Designing a minibinder against a Ferrimonas DUF3081 protein

The starting design is a 65-residue minibinder that lays three strands and a leading loop against a DUF3081 domain-containing protein from Ferrimonas. All structures and binding outcomes here are computed predictions, not measurements.

Target sequence: MSERIDVAPALHAVQLVIENGEVCPQGYKFEGFVADSDNDGYNVSLSHGAVELSIGFHNAYTLKSPNDAATERFLDCINQLLAGKKQGWVSH

Starting design: GPPPRRLIARFIEDKKGHVWFLLLNLRTGIINVMLVEKDESGPPPTIEDLIDVLRQFIKEVKKAL

The binder's Phe11, Phe21, Leu23, Met34 and Val36 cover a largely nonpolar surface spanning the target's helix from Ala8 to Ile18 and its strand residues Val44 and Ile55. Binder Arg6 forms a salt bridge with target Asp36, while binder Leu7 rests against target Ile18 and Tyr28. Each candidate carries replacements in the binder and is compared with the baseline, the best design up to that point.

Q: How does R6V/F11R/I30F compare with the starting design?

A: It ranks lower and is dropped. Valine at binder position 6 keeps the backbone hydrogen bond to target Tyr28 but cannot form the salt bridge to Asp36. Binder Arg11 touches only target His12, where phenylalanine also met Leu11 and Gln15, and binder Phe30 adds target Gly41. Any of these replacements could contribute.

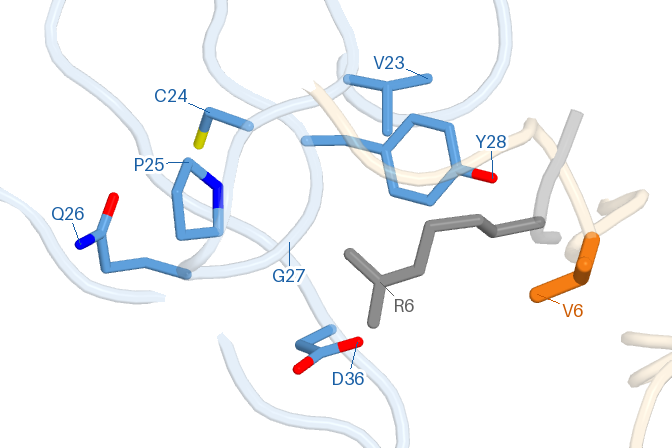
R6V near target Cys24, Tyr28 and Asp36, with the old side chain gray, the new one orange and target residues blue. Throughout, dashed lines are the polar contacts of just the one model drawn; the discussion ignores those that don't recur across predictions.

Q: What does P3L/F11M/S41V do?

A: Computed binding goes up, and this candidate becomes the baseline. Binder Leu3 meets target Val23 as proline did, and Val41 stays off the interface. Binder Met11 still lies against target Leu11 and His12, and its backbone now hydrogen-bonds to Gln15. No replacement can be credited alone.

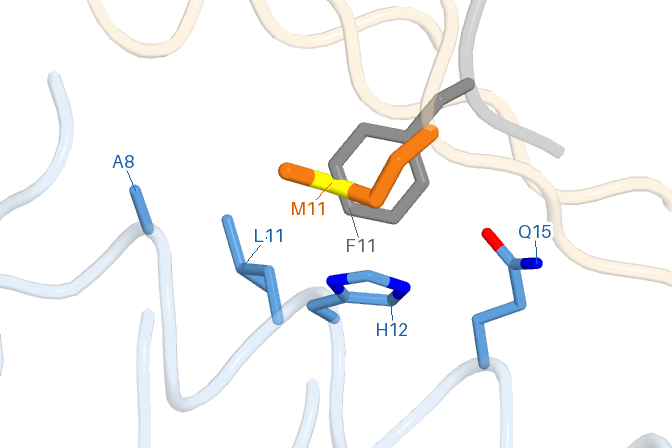
F11M beside target Leu11, His12 and Gln15.

Q: How does L3W/L7R/E37D fare?

A: Predicted affinity falls, so the baseline stays. Binder Trp3 loses target Val23, and binder Asp37 loses target Ala8. The binder's new Arg7 pairs with target Asp36, but its Arg6 stops doing so, suggesting that the salt bridge is merely handed over.

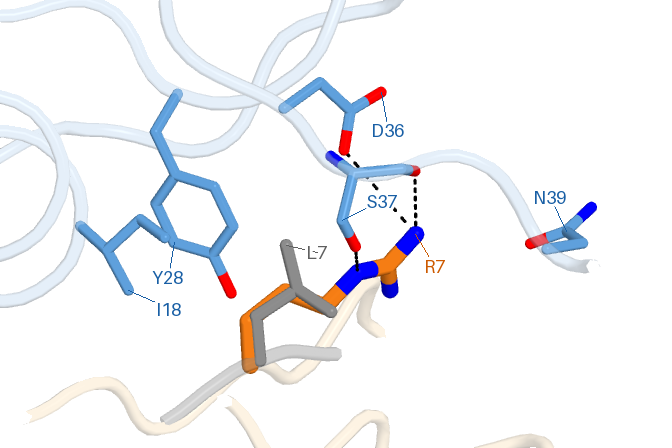
L7R among target Ile18, Tyr28, Asp36 and Ser37.

Q: What follows from R6V/M11R/F21Y?

A: The candidate is predicted to bind more weakly and is set aside. Binder Val6 again gives up target Asp36, while Arg11 trades target Leu11 for side-chain contact with Gln15. Binder Tyr21 leaves target Val14 and Val44 and hydrogen-bonds to the helix backbone, perhaps because its hydroxyl needs a polar partner.

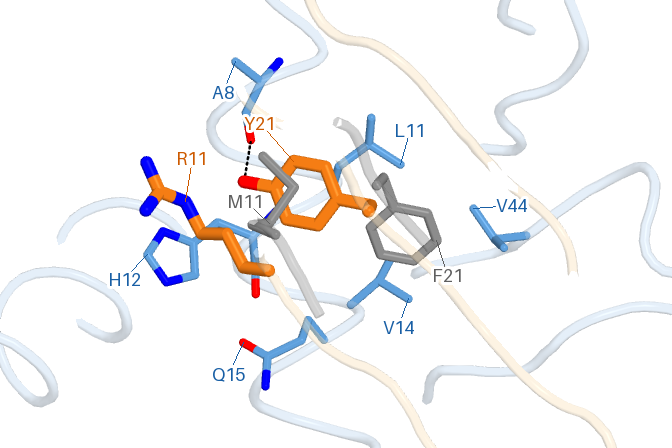
F21Y and M11R near target Ala8, Leu11, His12 and Gln15.

Q: What happens with L3P/P4R/M34F?

A: The ranking is about level, and the baseline is kept. Binder Pro3 still meets target Val23, which residue 4 only grazes in either form. Binder Phe34 reaches target Gly56 and Phe57 but leaves Leu11 and Val44, possibly an even exchange of nonpolar surface.

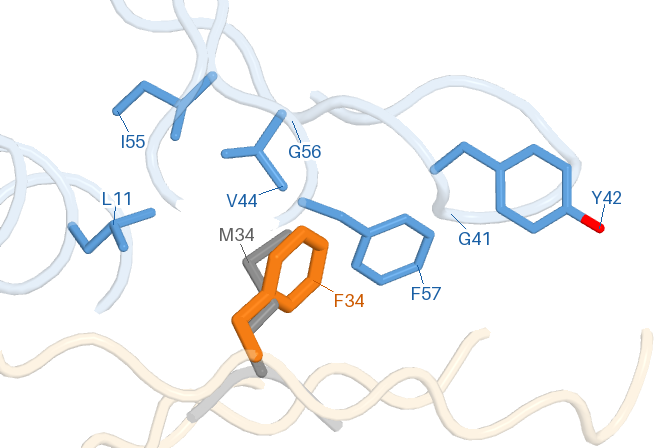
M34F near target Leu11, Val44, Gly56 and Phe57.

Q: What is the effect of L35F?

A: Computed binding hardly moves, and the replacement is not kept. Binder residue 35 hydrogen-bonds to target Asn59 through its backbone, which either side chain allows.

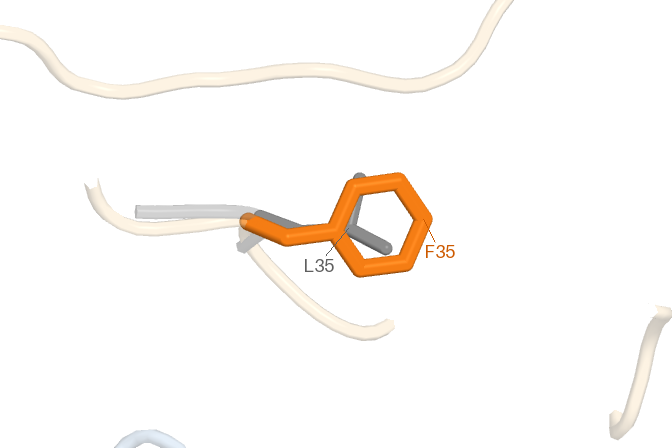
L35F, with no target residue near enough to draw.

Q: How does F21D/L23Y/N25Y fare?

A: It ranks far lower and is discarded. The candidate cannot be placed reliably on the target, so its contacts are unknown. Binder Phe21 had covered target Leu11, Val14 and Val44, and burying a charged aspartate there is plausibly costly, though either tyrosine may share the blame.

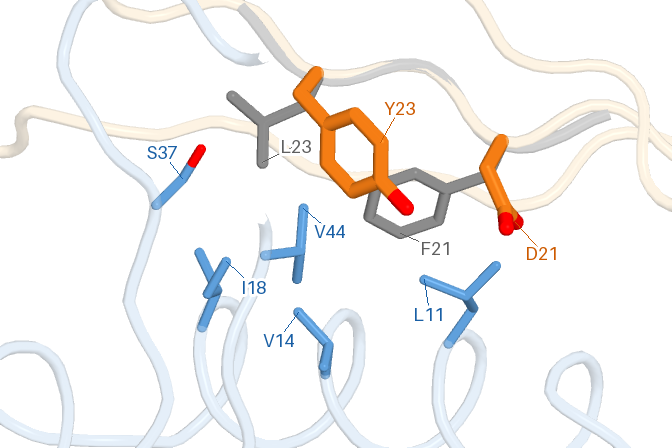
F21D and L23Y, overlaid on the earlier design's pose, near target Leu11, Val14, Ile18 and Val44.

Q: What does P4A/M11E/L23W do?

A: Predicted affinity falls sharply, leaving the baseline in place. Binder Ala4 remains peripheral, and Glu11 hydrogen-bonds to target His12 but loses Leu11. Binder Trp23 adds hydrogen bonds to target Ser37 and Gly41 and lies against Tyr42 and Val44. These contacts do not explain so large a fall.

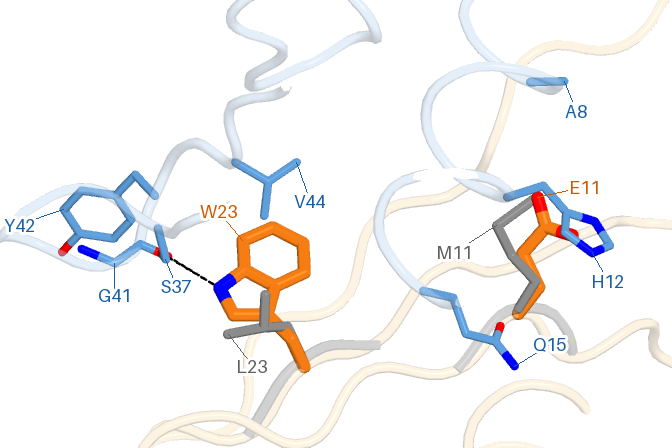
L23W and M11E near target His12, Gln15, Ser37, Gly41 and Tyr42.

Q: What comes of R5Q/L7V/R10E?

A: Computed binding goes down, and nothing is carried forward. Binder Gln5 hydrogen-bonds to target Tyr28 instead of the Ile18 backbone, and the shorter Val7 loses target Ser37. Reversing the charge at binder position 10 removes a salt bridge to target Glu19, a likely contributor.

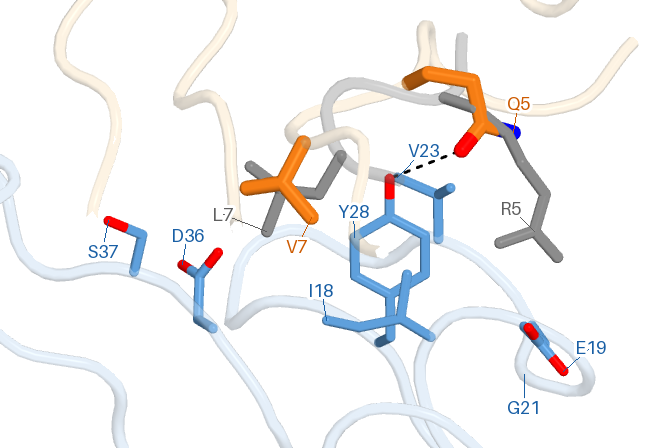
L7V and R5Q near target Ile18, Tyr28 and Ser37.

Q: How does L3A/F21Y/K38R compare?

A: It is predicted to bind much more weakly and is dropped. Binder Ala3 keeps target Val23, and residue 38 remains clear of the target. Binder Tyr21 retains only target Leu11, again losing Val14 and Val44, which hints that a hydroxyl fits this nonpolar patch poorly.

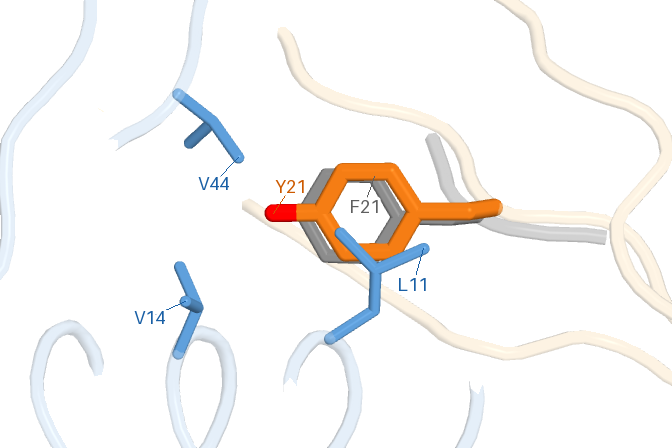
F21Y beside target Leu11, Val14 and Val44.

Q: What happens with L35T?

A: Predicted affinity is essentially unchanged, so the baseline keeps Leu35. The backbone hydrogen bond to target Asn59 survives. With leucine, phenylalanine and threonine ranking alike, this side chain seems to matter little.

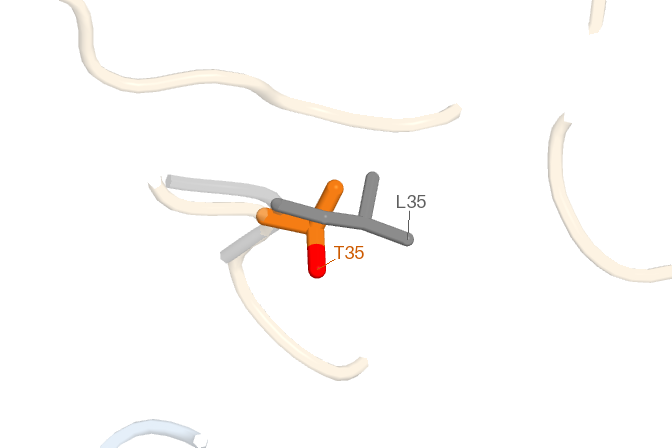
L35T, with no target residue within drawing range.

Q: What follows from L23F/M34F/V36I?

A: The candidate ranks higher and becomes the baseline. Binder Leu23 had been touching just target Ser37, whereas Phe23 meets Val14, Gln15, Ile18 and Val44. Binder Phe34 keeps target Leu11 and Val44 and adds Ile55 and Gly56, while Ile36 holds target Ala8 and Leu11 as valine did. The larger side chains probably fill this hydrophobic surface better together, since M34F brought no net gain with other partners.

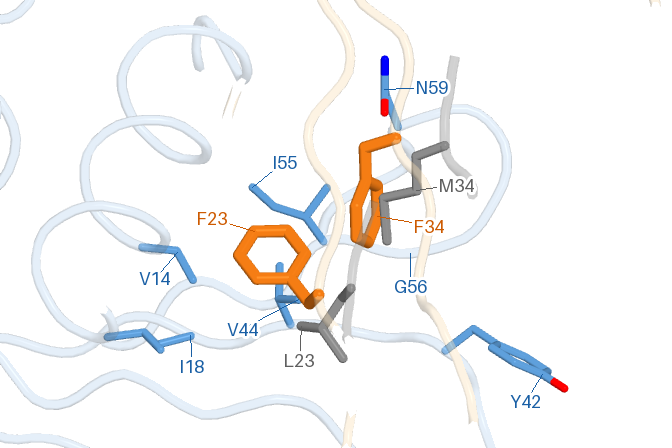
M34F and L23F near target Val14, Ile18, Val44, Ile55 and Gly56.

Q: What does R5L/L7W/Q56F do?

A: Computed binding goes down steeply, and the candidate is rejected. Binder Leu5 cannot make arginine's salt bridge to target Glu19, and Phe56 lies away from the interface. Bulky binder Trp7 spreads onto target Gly27 and Asp36 but loses the backbone hydrogen bond to Tyr28. The binder also shifts position, and its Arg6 no longer pairs with target Asp36.

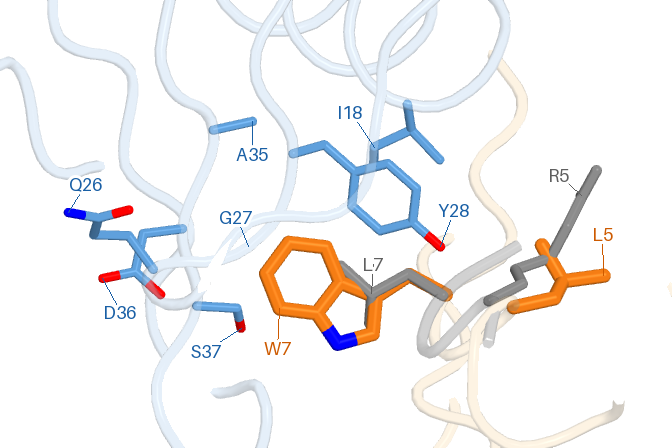
L7W and R5L near target Ile18, Gly27, Tyr28 and Asp36.

Q: What is the effect of M11R?

A: Predicted affinity rises, making this the baseline. Binder Met11 had come to touch only target His12, and arginine adds Gln15. Its long, polar-tipped side chain plausibly suits these polar helix residues. The earlier candidates with Arg11 both carried R6V and lacked Phe23 and Phe34, so their other differences may have hidden a benefit.

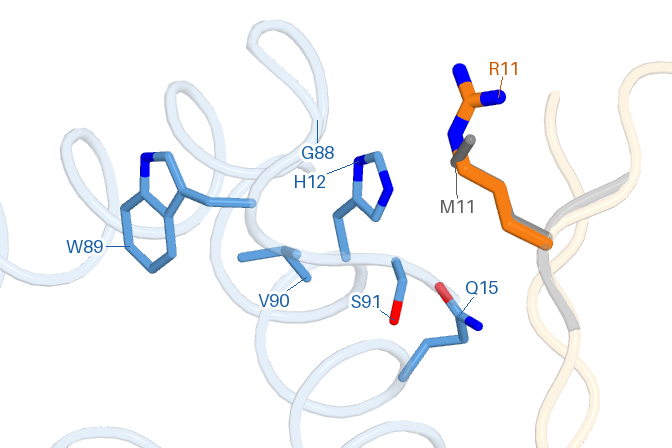
M11R beside target His12, Gln15 and Trp89.

Q: How does R6I/L7Q/R10L fare?

A: This candidate ranks lower and is not kept. Binder Ile6 loses the salt bridge to target Asp36, and Leu10 the one to Glu19. Binder Gln7 hydrogen-bonds to target Asp36 and Ser37 but leaves Ile18. The new polar contacts apparently do not make up for the losses.

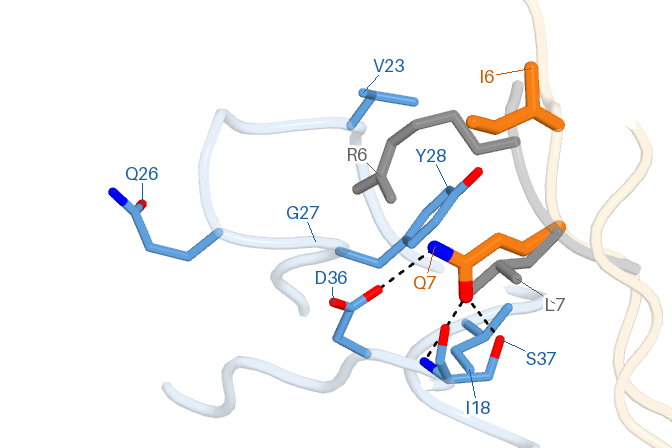
L7Q and R6I near target Ile18, Tyr28, Asp36 and Ser37.

Q: What comes of R11F/F21W/N25R?

A: Binding is predicted to be far weaker, so the baseline stands. Binder Phe11 and Trp21 both find nonpolar contact around target Leu11, but Arg25 loses asparagine's hydrogen bond to target Asn39. The salt bridges from binder Arg5 and Arg6 also vanish, so the added bulk may disturb the fit farther away.

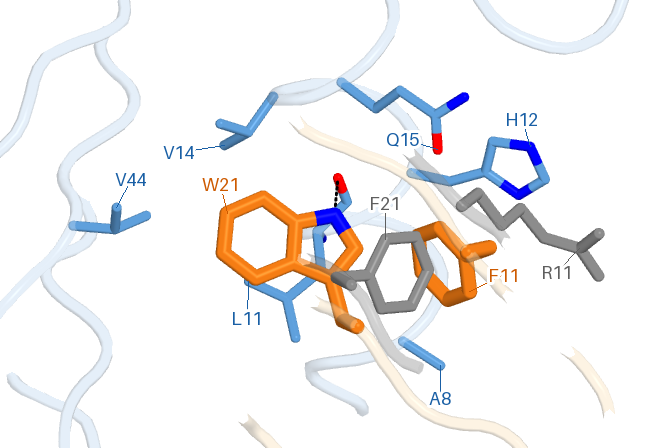
F21W and R11F near target Leu11, His12, Val14, Gln15 and Val44.

Q: What happens with R5W?

A: Computed binding goes down, and Arg5 stays. The arginine pairs with target Glu19 and hydrogen-bonds to the Ile18 backbone, whereas tryptophan merely brushes Tyr28. Binder Leu3 also loses target Val23 and Cys24. As the only replacement, this suggests that Arg5 helps anchor the leading loop.

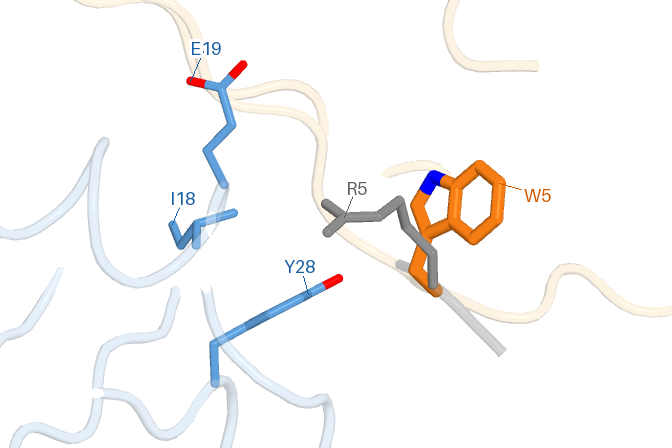
R5W near target Ile18, Glu19 and Tyr28.

Q: How does L3P/F23L/F34M compare?

A: Predicted affinity falls a long way, and these reversions are dropped. Binder Leu23 retains only target Ser37, Met34 loses target Ile55 and Gly56, and Pro3 loses target Cys24 and Pro25. This supports the value of the phenylalanine pair without isolating either ring.

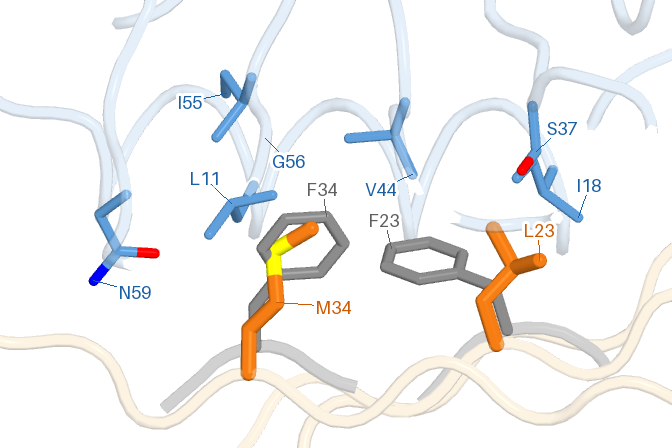
F34M and F23L near target Ile18, Ser37, Val44, Ile55 and Gly56.

Q: What does L3I/R11K/I36L do?

A: It ranks much lower, and the baseline holds. Binder Ile3 and Lys11 keep their predecessors' partners, while Leu36 loses target Leu11. Binder Arg5 and Ala9 also lose bonds to target Glu19. The contacts only partly explain why such conservative replacements cost so much.

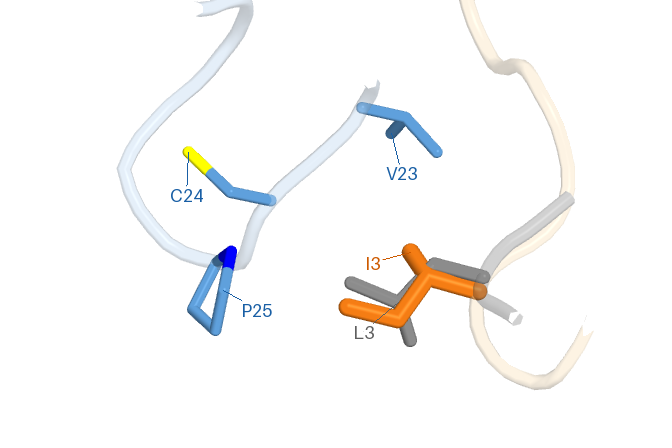
L3I beside target Val23, Cys24 and Pro25.

The best design overall is the M11R candidate, which differs from the start by P3L/F11R/L23F/M34F/V36I/S41V. It ranks far higher than the start, and its interface is predicted with confidence.

Final design: GPLPRRLIARRIEDKKGHVWFLFLNLRTGIINVFLIEKDEVGPPPTIEDLIDVLRQFIKEVKKAL

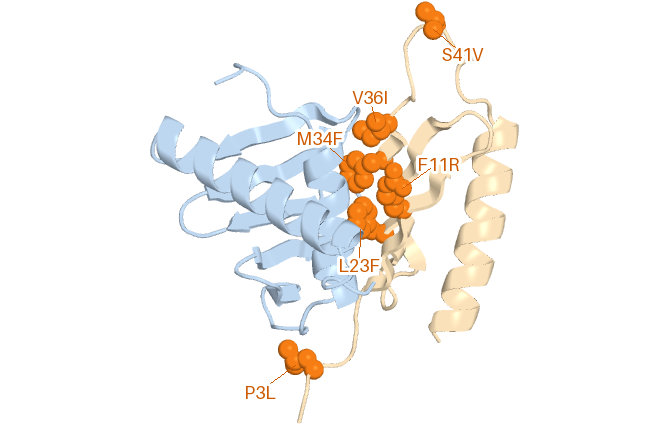
The final complex, with the target pale blue, the binder pale orange and side chains that differ from the start as orange spheres.

The predictions favor a hydrophobic center over target Leu11, Val14, Ile18, Val44 and Ile55, supplied by phenylalanines at binder positions 21, 23 and 34, with Ile36 and Leu7 at the sides. Around it they favor arginines: binder Arg5 and Arg10 for target Glu19, Arg6 for target Asp36, and Arg11 against target His12 and Gln15. Binder Leu3 covers the target loop from Val23 to Pro25, while position 35 contributes through its backbone and tolerates varied side chains.

The predictions disfavor removing those arginines from the final design, placing aspartate, tyrosine or tryptophan at binder position 21, using tyrosine or tryptophan at 23, and replacing Leu7 with a polar, smaller or bulkier residue. Most of this evidence comes from combined replacements, and only the preferences for Arg5 over tryptophan and Arg11 over methionine rest on single ones.